The binder covered a strongly basic surface of the ribonuclease P protein component from Alcaligenaceae, where lysines and arginines surrounded a small hydrophobic patch on a helix. It met this surface mainly through its second and third helices and the loops following them. All structures and changes in binding described here were computed predictions, not laboratory observations.

Target: MNTARATFSSAARLLRPSEYVAALKGRRVAKGALFVVSTPRGGANSPQPRLGLIIGKKQAKRAVTRNTIKRIIRESFRLQQNRLPNRDIVFRLHAKIEPCTLTALKKQVRQEADTLLKQVTKC

Starting binder: HKLSKKDLKEVIKKIRELVEKPDFDNEDNADKSIDIVDKLRDEDIDESLAHFLIAIIIYNSDNDDGPVSKKDVKKALKEVKKSKKFKKWMKEQ

Predicted starting complex, target first:
Amino acid sequence: MNTARATFSSAARLLRPSEYVAALKGRRVAKGALFVVSTPRGGANSPQPRLGLIIGKKQAKRAVTRNTIKRIIRESFRLQQNRLPNRDIVFRLHAKIEPCTLTALKKQVRQEADTLLKQVTKC
Amino acid sequence: HKLSKKDLKEVIKKIRELVEKPDFDNEDNADKSIDIVDKLRDEDIDESLAHFLIAIIIYNSDNDDGPVSKKDVKKALKEVKKSKKFKKWMKEQ
Repeated sequence: MNTARATFSSAARLLRPSEYVAALKGRRVAKGALFVVSTPRGGANSPQPRLGLIIGKKQAKRAVTRNTIKRIIRESFRLQQNRLPNRDIVFRLHAKIEPCTLTALKKQVRQEADTLLKQVTKC
Repeated sequence: HKLSKKDLKEVIKKIRELVEKPDFDNEDNADKSIDIVDKLRDEDIDESLAHFLIAIIIYNSDNDDGPVSKKDVKKALKEVKKSKKFKKWMKEQ
């Protein structure tokens, strides 16, 4: 079961605690209204980019909100995967999610995720 | 780059609070843990402490597929409390 999910998800489930720490201590390569994107200093020896997500309960209280945010970022990552550097890329939600419709949330999150990942490719 | 003595004392106080008075369901502990990691970015962080801090962060972020449970956070805390390197580092501060 765990192995099957790892093979279907190219990135997010493979980050170990030390890899999250390395990214958080590394470079903050992009920042928007909702998210900060970090990568570790120095290259990880990885055949492809990997995604880590920190979507805190303080910033997004409802599980449906957090799951929606994660799904959208993963989709944006998947669509840009071939243009991203072969490094660990960690998104952290830094802003509190204000009450809004699910449709509005999806639009805001997708627009920012696409924008921030484009900034990562230009690094 | 070295932390100021004031900033280091604040970080040590936060670490002590997390280790000695754990409140794993306190949503603020993820932000405190991120702050600790950030302020110690140029330090050689004890591996058990790093594990504990990131366990708090992930547990409070509801990461996909449940990578960290409350039990995992408690286990990481026990490892910090057993770590001779961590105890020595805290004593030296």

## Trial 1: positions 50, 54 and 64

A50->G + I54->R + D64->E altered three binder residues. A50 had grazed target V21, I54 had rested on target P17, Y20 and V21, and D64 had formed a salt bridge with target R74. The variant ranked far lower than the start and gave no reliable pose. Placing a charge on the hydrophobic patch was a plausible cause, though no substitution was isolated.

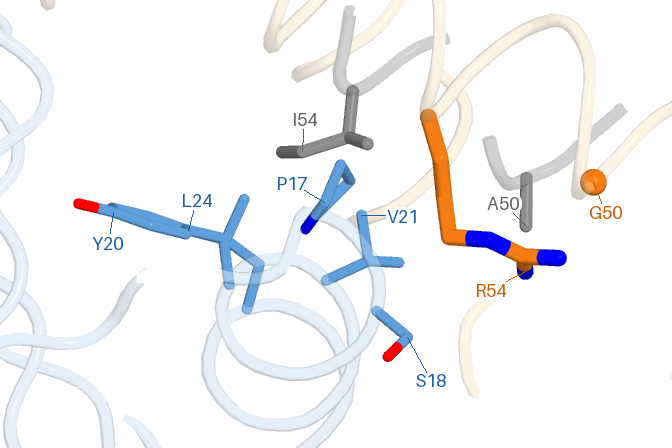
I54->R and A50->G near target P17, Y20, V21 and L24, with old side chains gray, new ones orange and target residues blue. The close-ups each come from a single predicted structure, whose polar contacts are dashed; some don't hold up in repeat predictions, and the text doesn't count them.

## Trial 2: position 60

N60->Y replaced a residue whose backbone hydrogen-bonded to that of target K57. This design was expected to be a weaker binder. Tyrosine only brushed that lysine, and the binder shifted, losing packing on target K58 and R92. The large ring may have been hard to fit while preserving the backbone pairing.

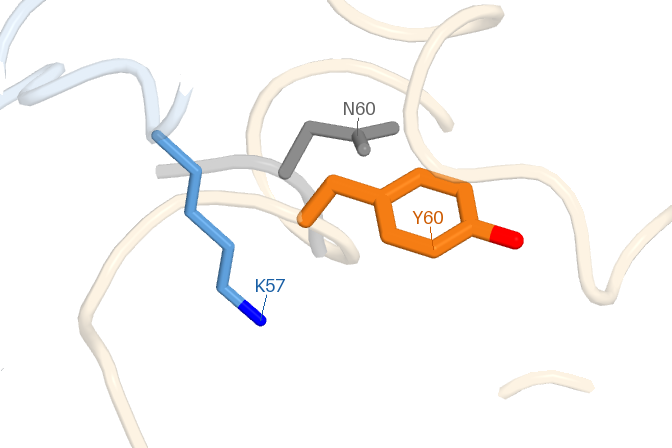
N60->Y beside target K57.

## Trial 3: position 54

I54->A shortened the side chain lying on target P17, Y20 and V21. It was predicted to be severely damaging, and the binder could no longer be placed with confidence. A methyl group was probably too small to cover the patch and shield it from water.

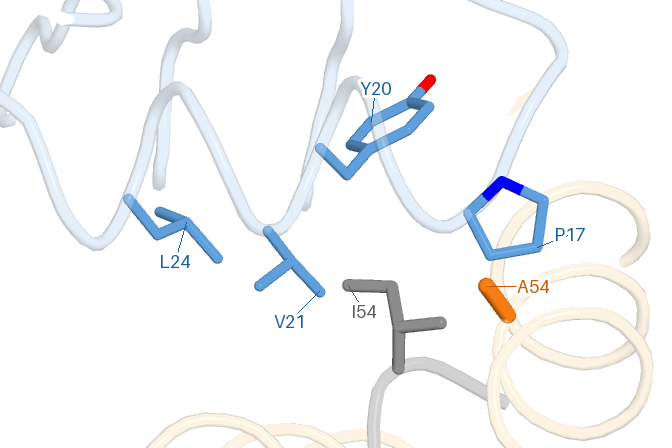
I54->A against target P17, Y20, V21 and L24.

## Trial 4: position 66

G66->Y added a side chain at a loop position with no lasting target contact. It came out far ahead in the prediction and became the running best. The ring lay against target L15, P17 and Y20, while binder V37 reached target L24 and binder N63 hydrogen-bonded to target Y20. Tyrosine likely extended the buried surface, and replacing glycine may also have steadied the loop.

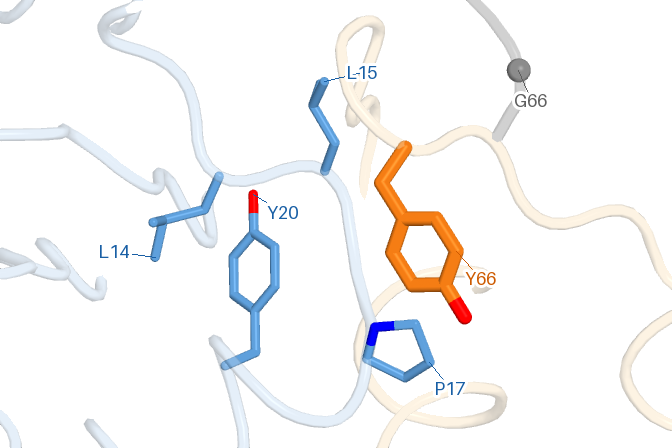
G66->Y near target L14, L15, P17 and Y20, with the old binder laid onto the new pose.

## Trial 5: position 37

V37->L lengthened a second-helix residue that touched target L24. The substitution was computed to be favorable and was carried forward. Leucine leaned on target K25 instead, although some packing elsewhere was lost. Its reach may have suited the hydrocarbon stem of that lysine, and leucine also generally favors helices more than valine does.

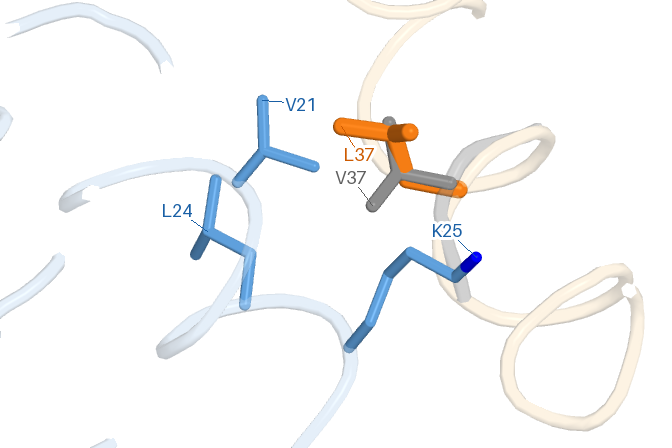
V37->L beside target V21, L24 and K25.

## Trial 6: position 61

S61->F enlarged a third-helix residue in light contact with target I55, G56 and K57. The design ranked far below the running best. Phenylalanine pressed on target G56 and K57, and the binder moved, trading its salt bridges to target K58 and K61 for others. There was apparently too little room for a ring.

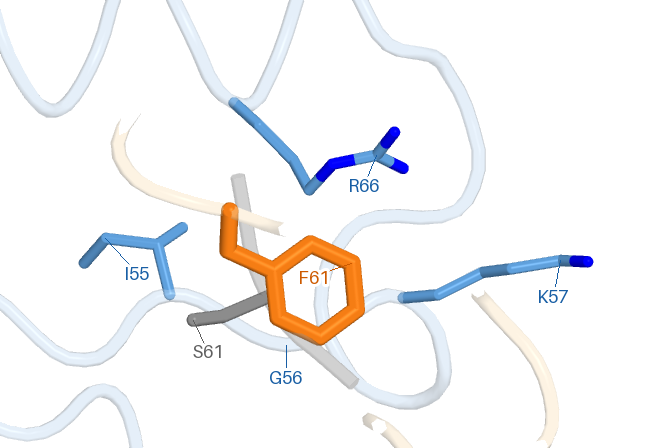
S61->F near target I55, G56, K57 and R66.

## Trial 7: positions 41, 54 and 61

R41->D + I54->V + S61->W changed the patch-covering isoleucine, the serine beside target G56, and a loop arginine that touched target K25 and hydrogen-bonded to the backbone of target G26. A much weaker binder was expected, and no dependable pose emerged. Tryptophan may have crowded the site as phenylalanine seemed to, but the three effects could not be separated.

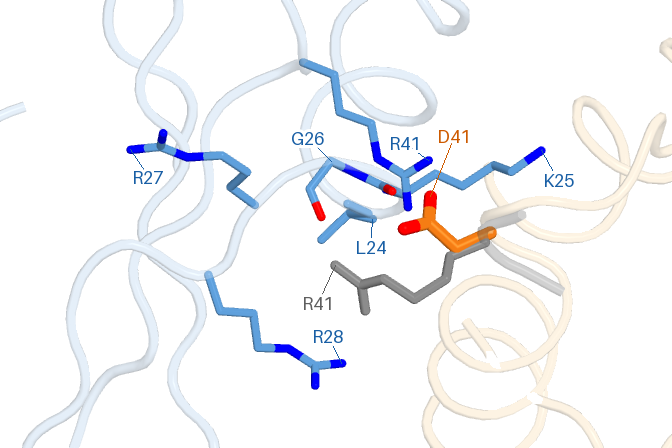
R41->D near target K25, G26, R28 and R41, with the variant laid onto the earlier design's pose.

## Trial 8: positions 27, 54 and 59

Before E27->L + I54->M + Y59->I, binder E27 touched target K58 and paired with target K61, binder I54 covered the patch, and binder Y59 skimmed target K57. The predicted ranking hardly moved, so the running best stayed. Methionine kept the patch contacts and added target L24, while leucine lay on target K57 and K58 without the salt bridge. The patch seemed to accept another sizable hydrophobic residue, although gains and losses may have canceled.

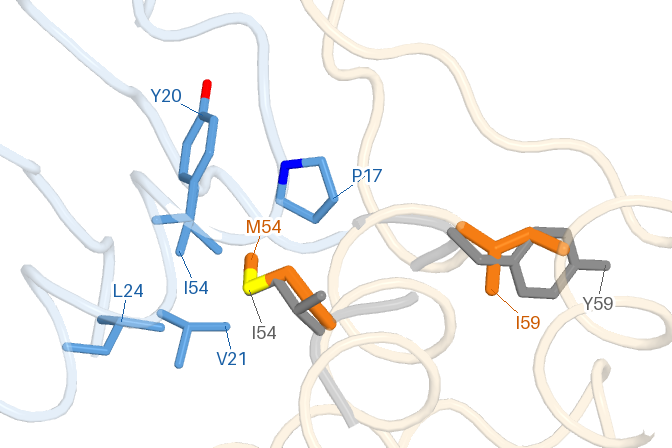
I54->M and Y59->I with target P17, Y20, V21, L24 and I54.

## Trial 9: position 66

Y66->H exchanged the ring resting on target L15, P17 and Y20. It was predicted to be tolerated, without a gain, and was not retained. Histidine touched target R16 and P17 and hydrogen-bonded to the backbone of target L15. Both rings met the proline, suggesting that this contact mattered more than tyrosine itself.

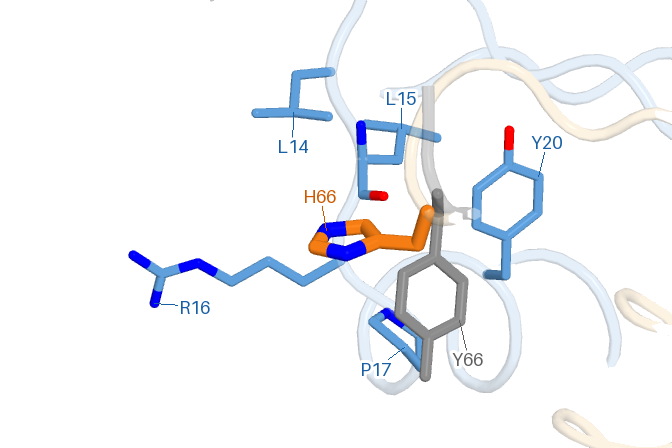
Y66->H among target L14, L15, R16, P17 and Y20.

## Trial 10: position 41

R41->E reversed the charge of the binder arginine that contacted target K25 and G26 but sat near two like charges, target R28 and the target's own R41. The variant came out behind in the prediction. Glutamate formed a salt bridge with target R41 but lost the hydrogen bond to the backbone of target G26. The new pair, perhaps weakened by surrounding water, apparently did not replace what the longer, basic side chain had offered.

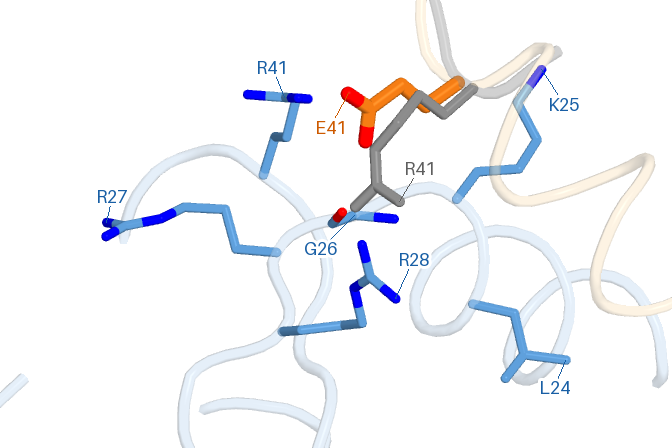
R41->E near target K25, G26, R28 and R41.

## Trial 11: position 62

D62->Q neutralized a loop residue that formed salt bridges with target K57 and R66. This was computed to be unfavorable. Glutamine kept a backbone hydrogen bond to target K70 and hydrogen-bonded to target R66, but both salt bridges disappeared. Between two basic residues, the negative charge probably mattered.

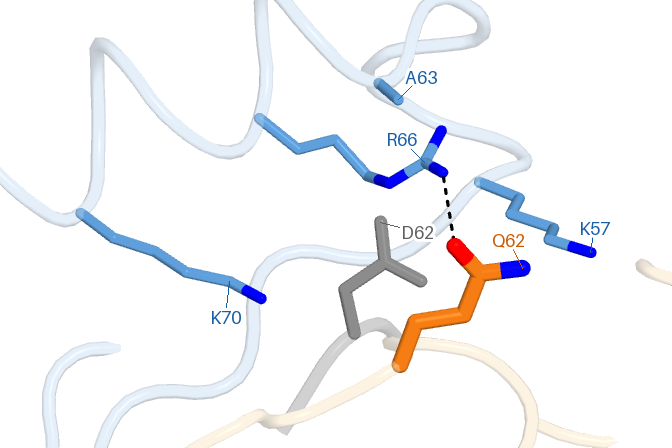
D62->Q among target K57, A63, R66 and K70.

## Trial 12: position 50

A50->Y put a large ring where alanine touched target V21. The design ranked about level with the running best, which stayed in place. Tyrosine kept that contact and added packing and a hydrogen bond with target K25. The contacts did not explain why this brought no predicted benefit.

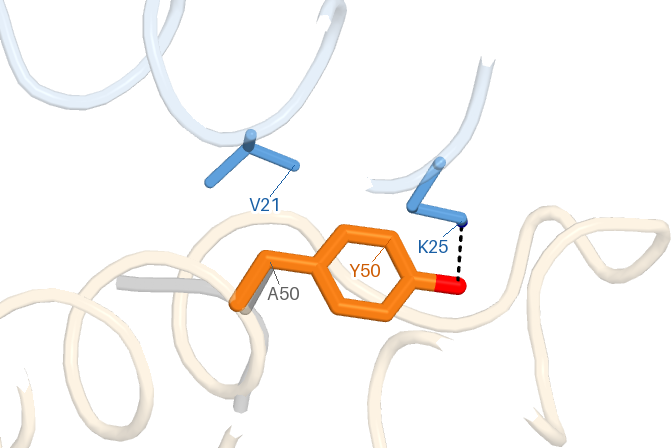
A50->Y beside target V21 and K25.

## Trial 13: positions 31, 41 and 54

D31->P + R41->Y + I54->T replaced an aspartate bonded to target K58 and Q59, the arginine against target K25 and G26, and the isoleucine on the patch. The combination fell far behind in the prediction. Proline merely touched target K58, tyrosine lay on target R28, and threonine reached target L24 but lost P17. A proline within a helix, a missing salt bridge and a polar group on the patch could each have contributed.

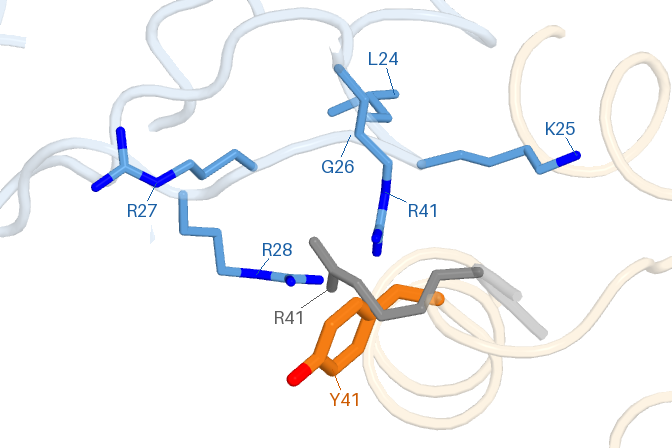
R41->Y near target K25, G26, R28 and R41.

## Trial 14: positions 42, 43 and 50

D42->E + E43->K + A50->Q involved, respectively, a salt bridge to target R41, a backbone hydrogen bond to target K25 and packing on target V21. The set was computed to be neutral and was not kept. All three contacts survived, and glutamine added a hydrogen bond to target K25. Position 43 likely tolerated charge reversal because it interacted through its backbone.

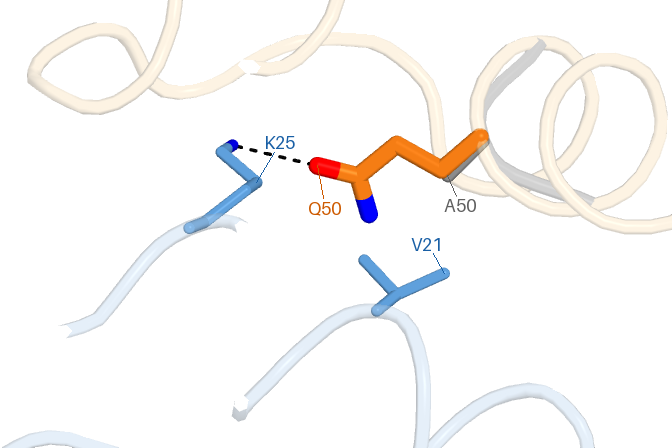
A50->Q beside target V21 and K25.

## Trial 15: position 41

R41->K preserved the positive charge at the position contacting target K25 and G26. Binding was expected to be about as strong as before, and arginine stayed. Lysine still lay against target K25 but lacked the bond to target G26. Losing that bond was therefore unlikely to explain the glutamate result alone, leaving length or charge as better candidates.

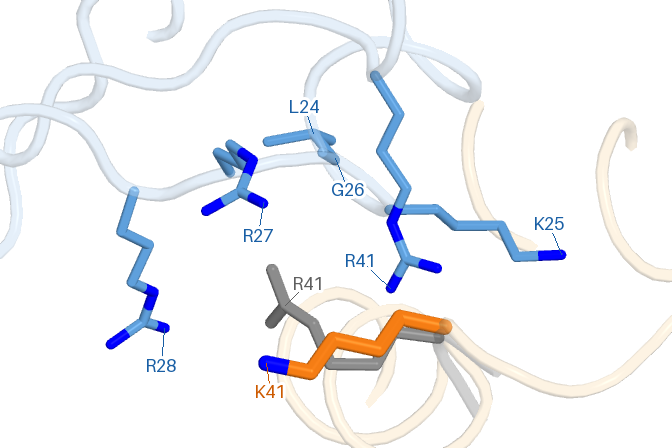
R41->K near target K25, G26, R28 and R41.

## Trial 16: positions 38, 58 and 60

Before D38->E + I58->L + N60->H, the aspartate paired with target R28, the isoleucine touched target Y20, and the asparagine shared a backbone hydrogen bond with target K57. Together they were predicted to be advantageous, and all three substitutions entered the running best. Glutamate bridged both target R28 and R92, while leucine and histidine preserved their predecessors' contacts. The longer acid offered a plausible explanation, but it was not tested alone.

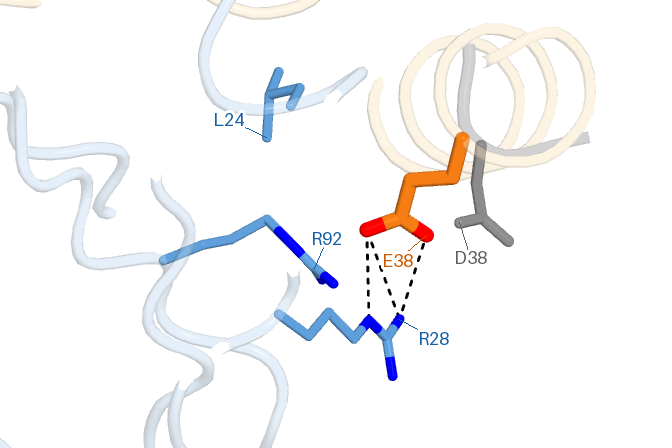
D38->E with target L24, R28 and R92.

## Trial 17: positions 28, 34 and 58

D28->Q + I34->E + L58->I changed an acid paired with target K58 and hydrophobic residues resting on target R92 and Y20, respectively. The design ranked lower. Glutamine made only a hydrogen bond to target K58, and I58 touched target I54 instead of Y20. Binder E34 gained a salt bridge to target R92 as binder E38 lost its own, so the acids may have competed, though any of the substitutions could have been responsible.

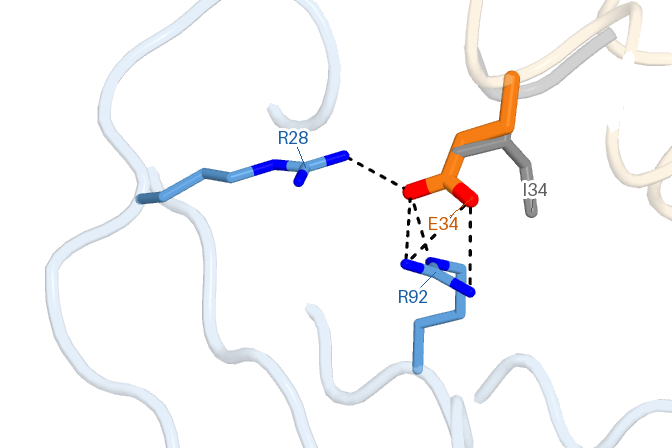
I34->E beside target R28 and R92.

## Trial 18: position 42

D42->Y replaced the loop acid paired with target R41. It came out even in the prediction and was not carried forward. Tyrosine lay against the same arginine, so aromatic packing may have compensated for the salt bridge.

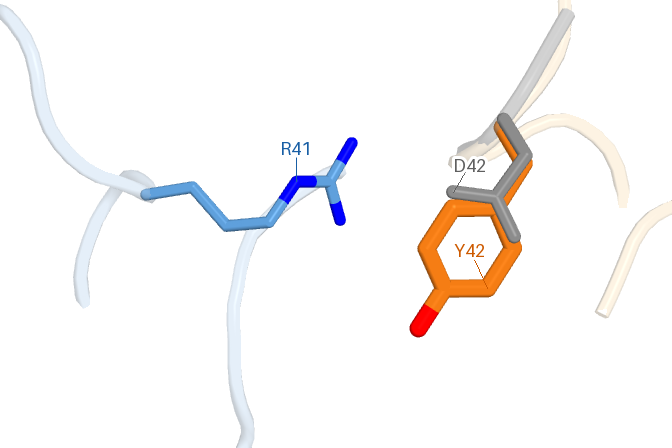
D42->Y beside target R41.

## Trial 19: position 27

E27->R reversed the charge of a residue that touched target K57 and K58 and paired with target K61. The substitution was predicted to make little difference, leaving the running best unchanged. Arginine kept the packing without the salt bridge, suggesting that this pair contributed little.

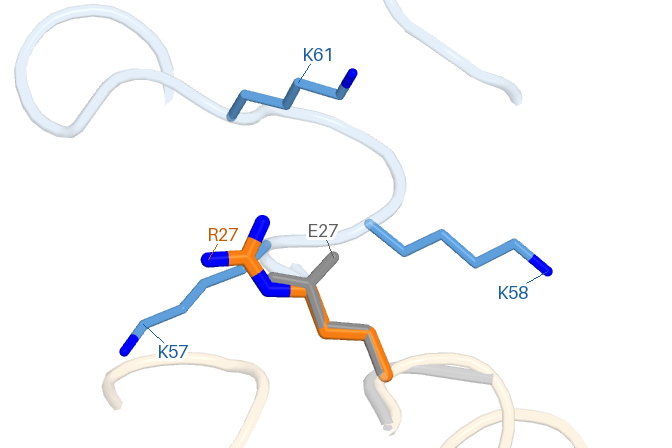
E27->R near target K57, K58 and K61.

## The resulting design

The best design overall came from trial 16 and ranked far higher than the start. It carried V37->L + D38->E + I58->L + N60->H + G66->Y, and its interface was predicted with confidence.

Final binder: HKLSKKDLKEVIKKIRELVEKPDFDNEDNADKSIDILEKLRDEDIDESLAHFLIAIILYHSDNDDYPVSKKDVKKALKEVKKSKKFKKWMKEQ

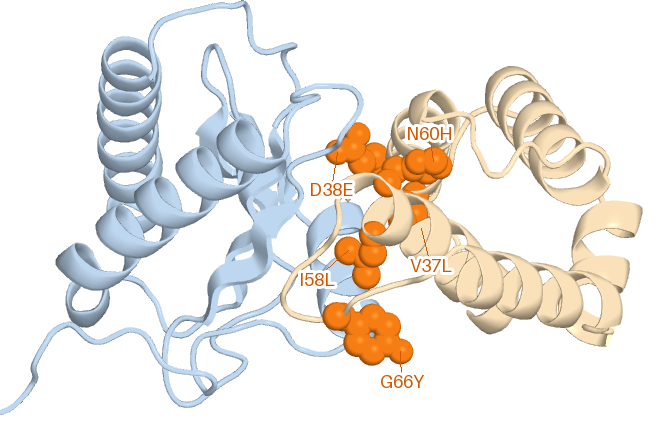
The whole final complex, with the target pale blue, the binder pale orange and side chains that differ from the start as orange spheres.

Against this target, the predictions favored covering the hydrophobic patch at target P17, Y20 and V21. That meant a substantial nonpolar side chain at binder position 54, isoleucine or possibly methionine, and a ring at binder position 66, either tyrosine or histidine. Nearby, leucine was preferred to valine at binder position 37.

Around the patch, the predictions favored acids able to reach two basic partners, most clearly binder D62 between target K57 and R66. Binder E38 fitted this pattern too, although its predicted gain was shared with L58 and H60. Negative charge did not help everywhere: binder position 41 fared better with arginine or lysine than with glutamate, while positions 27, 42, 43 and 50 accepted quite different side chains.

The binder changes to avoid, as computed, were trimming position 54 to alanine, neutralizing position 62, and placing tyrosine at 60 or a bulky ring at 61, where the binder ran close to the target loop carrying K57. Polar residues at 54 and proline at 31 were also suspect, though they appeared only in combinations.